# Side-chain changes in a minibinder against a YecA family protein

The starting design is a three-helix minibinder of 66 residues, set against a mostly helical surface of a YecA family protein from Gammaproteobacteria. All structures and effects on binding described here are computed, and none is measured.

Target sequence, possibly one domain of the protein: MEAVVIVEFNDIADAFIRANLMGSPAELHGVLCGRISGGEHLSEDKLVAVVAEFLDVGLERVEDLGDMLPELYRFSVGQICSSGFEFLPLLPDDDFSLNERLSSLGEWCQGFLFGLGNSGLSVETELTGDIADALGDLASISHVGTLEDENGEEEDEVSYTELVEYVRVAILLIYAELHVPEDHSSPTVH

Starting design: METEKEKLKARRRGILRRLKNNDGLKKFFEAIKNGEKYEMDDDARETLSESLEEIKEVRKEFEKLQ

Structure prediction before any mutation:
Amino acid sequence: MEAVVIVEFNDIADAFIRANLMGSPAELHGVLCGRISGGEHLSEDKLVAVVAEFLDVGLERVEDLGDMLPELYRFSVGQICSSGFEFLPLLPDDDFSLNERLSSLGEWCQGFLFGLGNSGLSVETELTGDIADALGDLASISHVGTLEDENGEEEDEVSYTELVEYVRVAILLIYAELHVPEDHSSPTVH
Amino acid sequence: METEKEKLKARRRGILRRLKNNDGLKKFFEAIKNGEKYEMDDDARETLSESLEEIKEVRKEFEKLQ
Repeated sequence: MEAVVIVEFNDIADAFIRANLMGSPAELHGVLCGRISGGEHLSEDKLVAVVAEFLDVGLERVEDLGDMLPELYRFSVGQICSSGFEFLPLLPDDDFSLNERLSSLGEWCQGFLFGLGNSGLSVETELTGDIADALGDLASISHVGTLEDENGEEEDEVSYTELVEYVRVAILLIYAELHVPEDHSSPTVH
Repeated sequence: METEKEKLKARRRGILRRLKNNDGLKKFFEAIKNGEKYEMDDDARETLSESLEEIKEVRKEFEKLQ
């Protein structure tokens, strides 16, 4: 039985720093969740390629992230695909400022939309109006991280928490709507 | 004829419809899009919380059918 390692924001942030890579841990998690929600299964080689493209670096630079990358991917698969996990975007904890947390949440949503858009959804995949609207909400949240409120006070903490809760619900619903079931009753085409 | 899986899919679509039709959530996201501050009302907050719990249950039920 394989154990899934729980991954925290700082684990990935530290890996980026040690590898001298410029990137957002939240945005990376979003990209992976977007790919997963679009129905992709990423082999080790594909995972490296996706992250190299996302970071705009050579494959060797991605390998400098070591085991944290496959661990993050497996954790993300568990969060999205398994009821045994709680889905939560990978975000800085309360030791970070509200502005840093809001910015990371916006980056997460941007990553999710990017990953979903590059996931190879078939042309037969039709988005309902409700799903399209939910994706629009995520796009709106992705812009919150670029708008600086002059008062990052405790009232904004309530809004941050509510935005995170919305993302948790929306992602699981989007995944469920877009997931193409693989069962033995599907036609086999060879 | 409707299967257990089709009933669960209908439940999920219902959750999303209720979220998208909630006036408080619409106003909240309209304010965010305009760069305005808007506090989510209690009805919207409750709908969101209930939706999270319901989607967790639906996921569990789907796994039982696998």

Binder helix 1 lays Ile15 and Leu16 against target Leu173. Helix 2 places Phe29 among target Asp137, Ile141 and Tyr166. Helix 3 runs along the target helix from Glu162 to Leu173 and reaches the loop at Ser83. Throughout, residues numbered up to 66 belong to the binder, and higher numbers to the target. Each design makes one change to the parent sequence, meaning the best so far, and is compared with it.

1. Leu52→Phe enlarges a helix 3 side chain that rests against target Arg168 and Val169. The design is inferior by the score. It has no reliably predicted placement, so poor accommodation of the rigid ring is only a possible explanation.

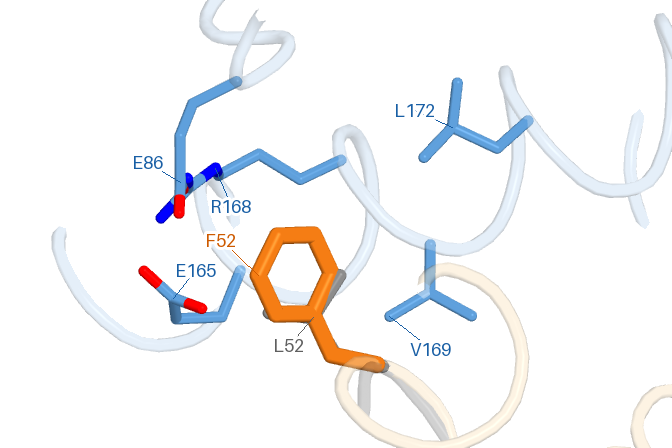
Leu52→Phe, with the old side chain in gray, the new one in orange, and target residues including Arg168 and Val169 in blue. Here and below, any dashes link polar atoms that lie close in one sampled model; the description keeps to bonds found in a majority of the models.

2. Leu52→Lys puts a positive charge at the same site, beside target Arg168 and Val169. This design is far superior by the score and becomes the parent sequence. The lysine still touches Val169 and adds a salt bridge to target Glu165. Its hydrocarbon stem probably stands in for leucine, while the new charge pair appears to outweigh repulsion from nearby Arg168.

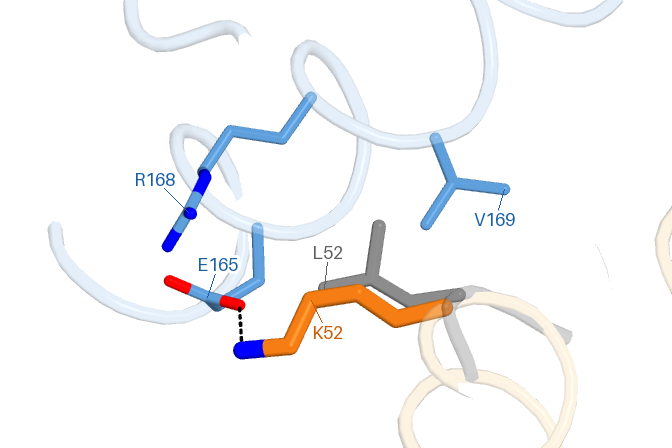
Leu52→Lys with target Glu165, Arg168 and Val169.

3. Leu16→Ser shortens a helix 1 residue that lies against target Asp130, Ile131 and Leu173. By the score, the result is inferior. Serine forms a hydrogen bond to the Asp130 backbone, but this probably does not repay the loss of leucine's nonpolar packing.

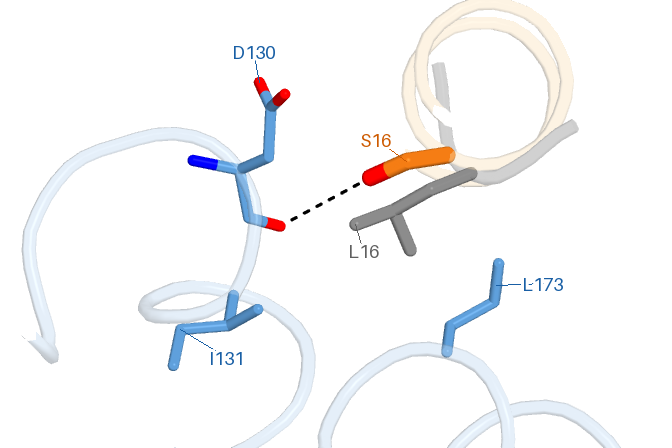
Leu16→Ser with target Asp130, Ile131 and Leu173.

4. Ile15→Asp places an acid where helix 1 meets target Leu173. The design is far inferior by the score, and no dependable model of the complex emerges. A carboxylate is costly to strip of water and is likely a poor partner for leucine.

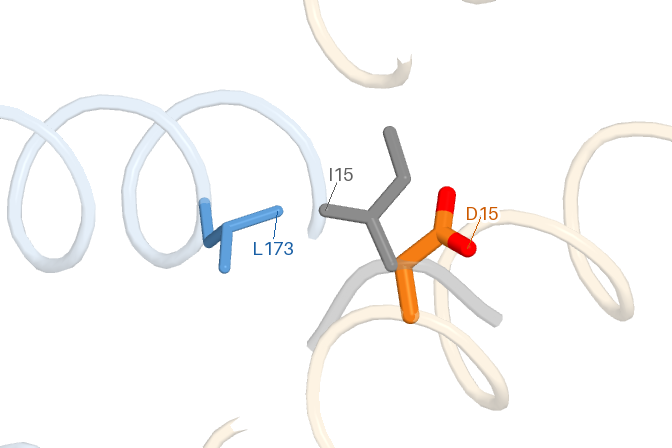
Ile15→Asp beside target Leu173.

5. Arg59→Gln replaces a helix 3 residue that hydrogen-bonds to the target backbone at Gln79, Ile80, Ser82 and Phe85 and leans on Ser83 and Leu172. The score marks it far inferior. Glutamine only grazes Ser83, binder Lys56 loses its salt bridge to target Glu86, and binder Glu63 loses its bond to the Ser83 backbone. These losses may contribute in this parent sequence, though they need not be the whole explanation.

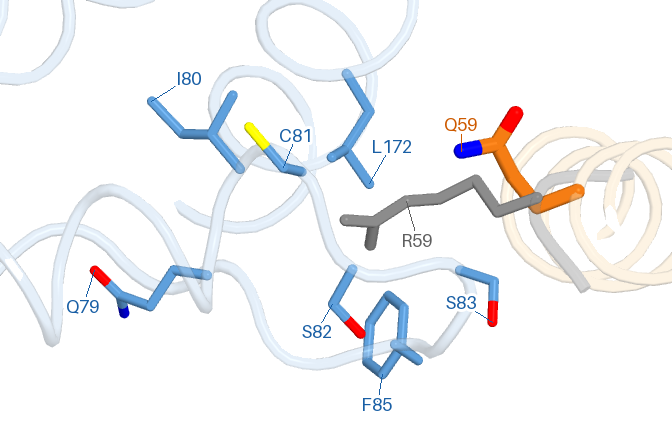
Arg59→Gln with target Gln79 through Ser83, Phe85 and Leu172.

6. Glu39→Ser removes a charge from a binder loop, at a residue that brushes target Glu155 and Val158. The design is superior by the score, and the change is carried forward. Serine makes only light contact with target Ser159 and Glu162. Salt bridges shift elsewhere, with a new one joining binder Arg13 to target Glu177. A plausible benefit is less repulsion from this acidic stretch of the target.

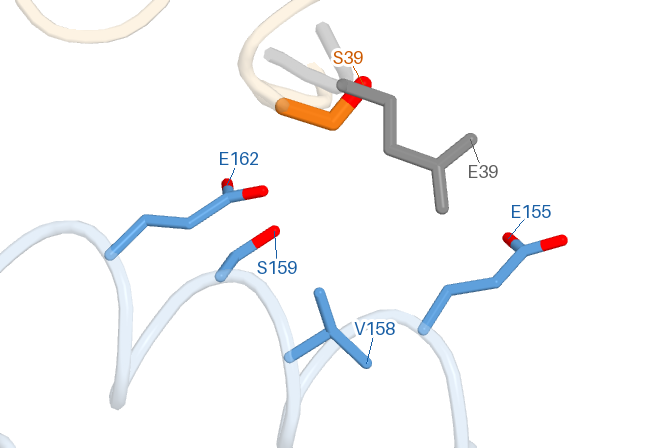
Glu39→Ser with target Glu155, Val158, Ser159 and Glu162.

7. Lys52→Leu returns leucine to the position where lysine pairs with target Glu165 and touches Val169. It proves far inferior by the score. Leucine contacts target Arg168 and Val169 but cannot form the salt bridge. Together with design 2, this shows that lysine is preferred with either residue at binder position 39, probably for its charge.

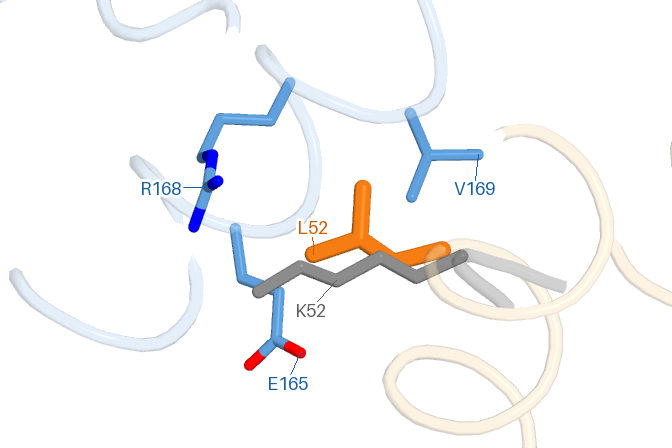
Lys52→Leu with target Glu165, Arg168 and Val169.

8. Phe29→Ile exchanges the helix 2 ring that sits against target Asp137, Ile141 and Tyr166 for a branched aliphatic group. The design is inferior by the score. Isoleucine keeps Asp137 and Tyr166 but misses Ile141, and binder Ile32 loses contact with target Ser140. Branching next to the backbone may suit this helical site poorly.

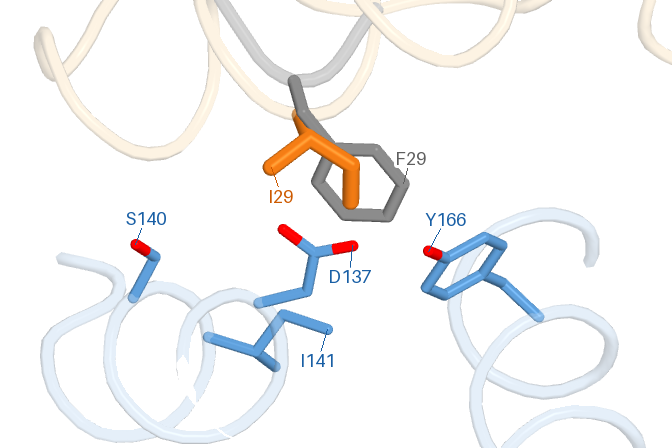
Phe29→Ile with target Asp137, Ser140, Ile141 and Tyr166.

9. Phe29→Leu replaces the same ring with a side chain that branches one carbon farther out. The score is about level, and the parent sequence keeps phenylalanine. Leucine retains only the contact with target Tyr166, which binder Leu19 and Lys20 now also reach. These neighbors may compensate, and contact with target Ile141 appears dispensable.

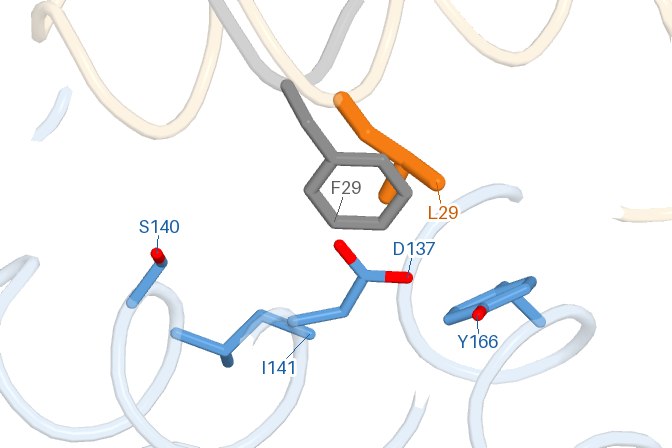
Leucine and phenylalanine in Phe29→Leu, with target Asp137, Ser140, Ile141 and Tyr166.

10. Leu48→Tyr introduces a large ring where helix 3 fits against target Glu165, Tyr166 and Val169. By the score this design is far inferior. Its position on the target is uncertain, but the space that holds leucine is plausibly too tight for tyrosine.

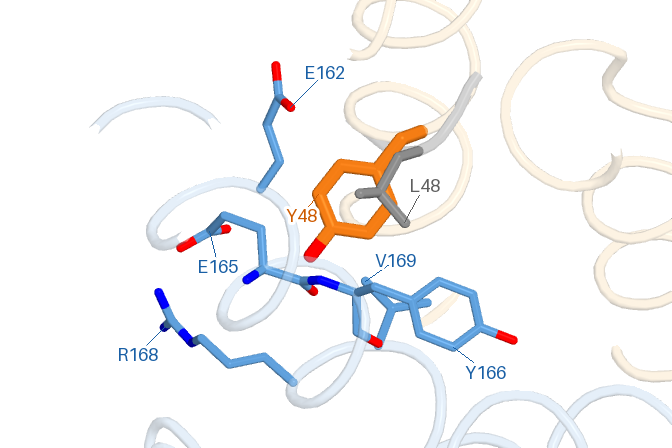
Leu48→Tyr laid onto the parent's pose, with target Glu162, Glu165, Tyr166, Arg168 and Val169.

11. Arg59→Val puts a short nonpolar group in place of the arginine, which here bonds to the backbone of target Ile80 and Ser82 and touches Ser83 and Leu172. The result is far inferior by the score, with no trustworthy arrangement of the two chains. Valine may be a poor match for the target's exposed backbone, but there are no contacts to confirm this.

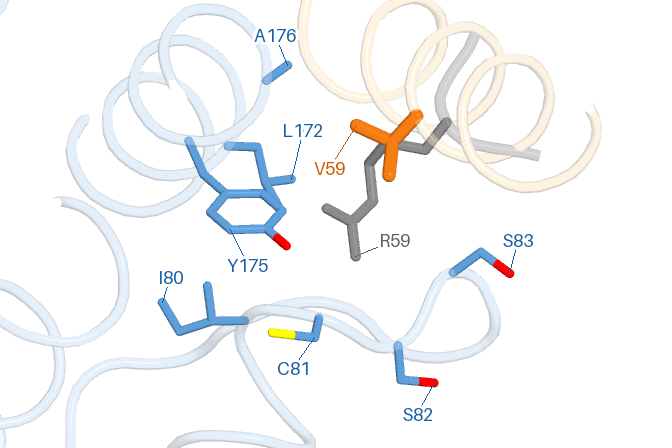
Arg59→Val with target residues including Ile80, Ser82, Ser83 and Leu172.

12. Arg45→His alters a helix 3 residue that forms a salt bridge with target Glu162. The design is comparable by the score, so arginine stays. Histidine lies against Glu162 and hydrogen-bonds to it, which suggests that either kind of polar pairing can serve here.

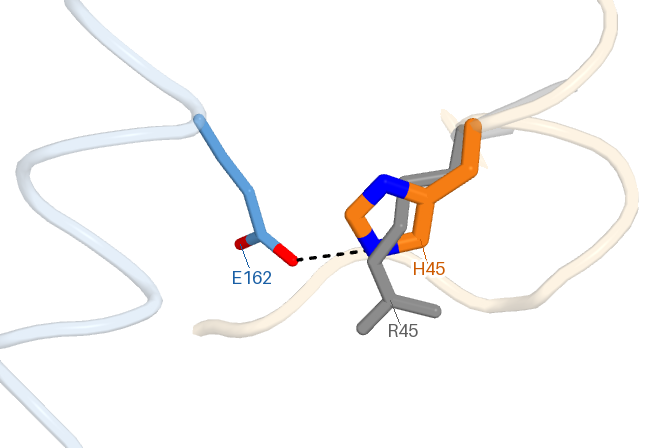
Arg45→His beside target Glu162.

13. Phe29→Tyr adds a hydroxyl to the ring lying among target Asp137, Ile141 and Tyr166. The design is far inferior by the score, and the prediction settles on no reliable complex. Since the smaller leucine is tolerated and isoleucine costs less than tyrosine, the likely difficulty is added length or a buried polar group.

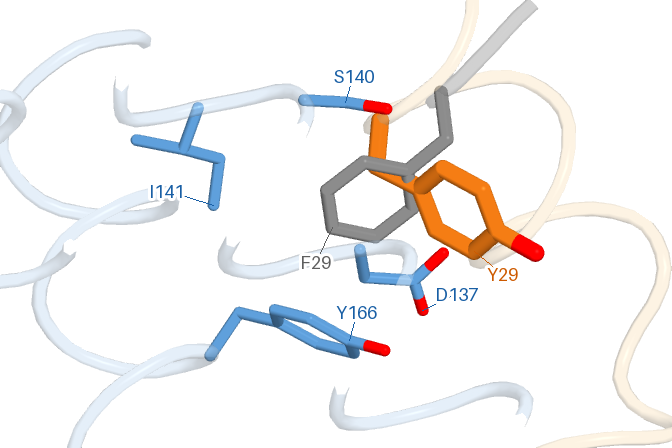
Phe29→Tyr with target Asp137, Ser140, Ile141 and Tyr166.

14. Ile55→Val trims one carbon from a helix 3 residue that meets target Leu172 and Leu173. The design is superior by the score and becomes the parent sequence. Valine touches both leucines, while binder Arg17 and Lys20 gain salt bridges to target Asp130 and Asp137, respectively. The local contacts do not explain the gain, although a smaller side chain may let helix 1 settle more favorably.

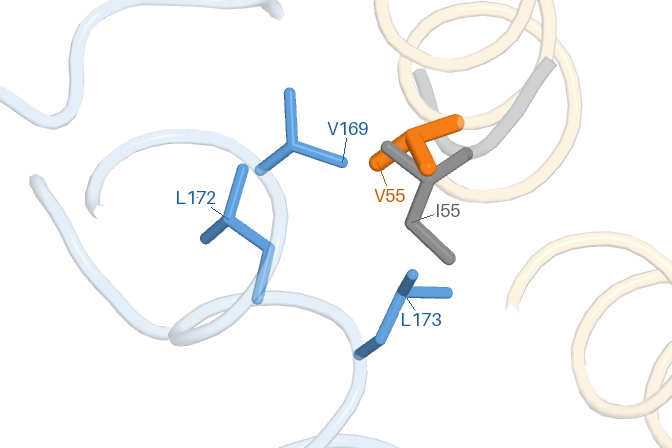
Ile55→Val with target Val169, Leu172 and Leu173.

15. Lys20→Asn neutralizes a helix 1 residue that lies along target Asp130 and Asp133 and pairs with Asp137. The score is essentially unchanged, and lysine is retained. Asparagine bonds to the Asp130 backbone instead, so the salt bridge seems replaceable.

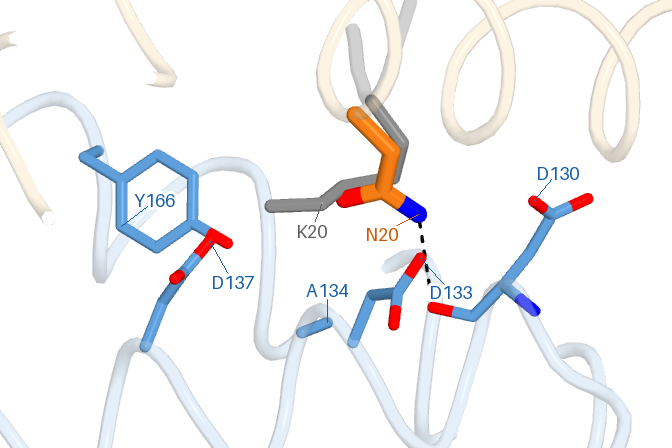
Lys20→Asn with target residues including Asp130, Asp133 and Asp137.

16. Ser51→Glu adds an acid at a helix 3 position that just skims target Val169. The design is on a par with the parent sequence by the score, and serine remains. Glutamate makes no persistent contact with the target, probably because its charge can stay in water.

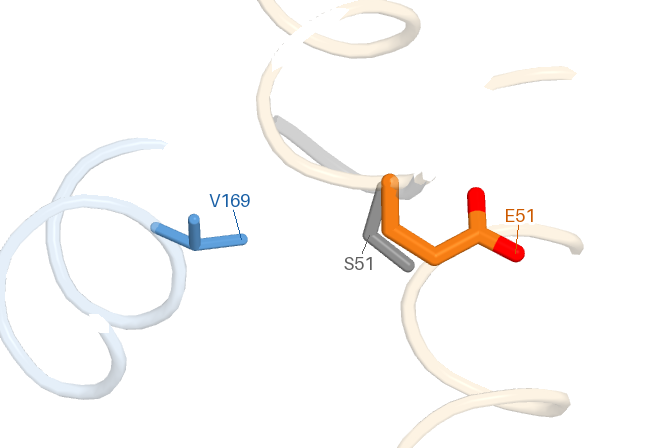
Ser51→Glu beside target Val169.

17. Arg59→Asn substitutes a short amide for the arginine, which now bonds to the backbone of target Gln79, Ile80 and Ser82 and rests on Ser83 and Leu172. By the score the two are about equal, and arginine is kept. Asparagine touches only Ser83, while binder Lys20 and Tyr38 gain contacts with target Ala134 and Val144, respectively. The contacts do not explain why asparagine is tolerated when glutamine and valine are not. The parent sequences also differ, so the three results are not a direct comparison.

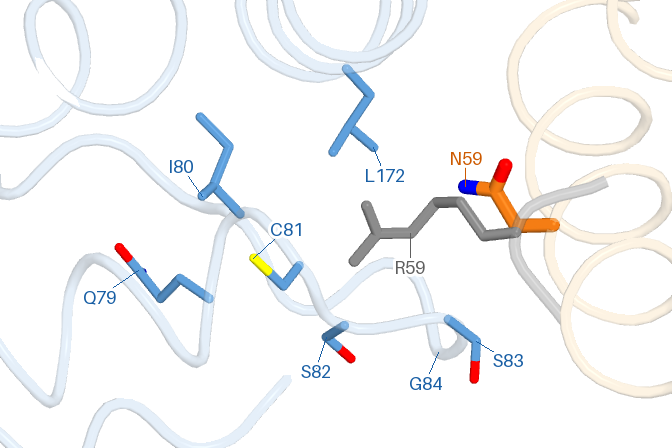
Arg59→Asn with target Gln79 through Gly84 and Leu172.

The best of the series is design 14, which carries Glu39→Ser, Leu52→Lys and Ile55→Val. It is far superior to the starting design by the score, and its interface is predicted with confidence.

Final sequence: METEKEKLKARRRGILRRLKNNDGLKKFFEAIKNGEKYSMDDDARETLSESKEEVKEVRKEFEKLQ

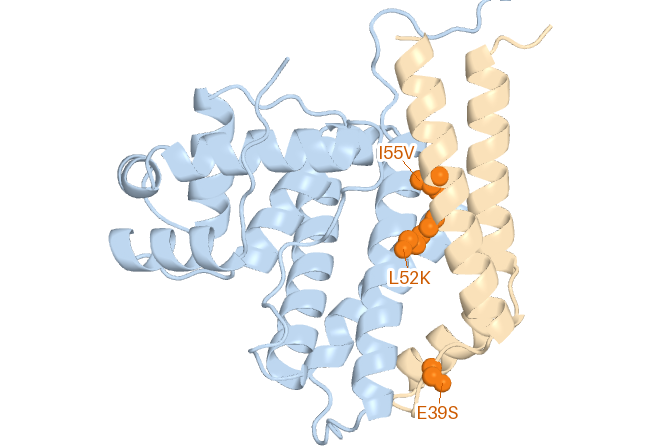
The whole final complex, with the target in pale blue, the binder in pale orange, and side chains that differ from the start as orange spheres.

Against this target, the predictions favor a nonpolar core of closely fitted side chains. Binder Ile15 and Leu16 cover target Leu173, and binder Leu48 lies against target Tyr166 and Val169. Position 29 suits phenylalanine or leucine, and position 55 prefers valine to isoleucine beside target Leu172 and Leu173.

Around that core, the predictions favor lysine at binder position 52 to pair with target Glu165, and serine over glutamate at 39. Position 45 accepts arginine or histidine facing target Glu162. Arginine is the best-supported choice at 59, although asparagine matches it in the final background, and positions 20 and 51 tolerate the polar changes tried. The changes to avoid, as predicted to weaken binding, are aspartate at 15, serine at 16, tyrosine or isoleucine at 29, tyrosine at 48, leucine or phenylalanine at 52, and glutamine or valine at 59.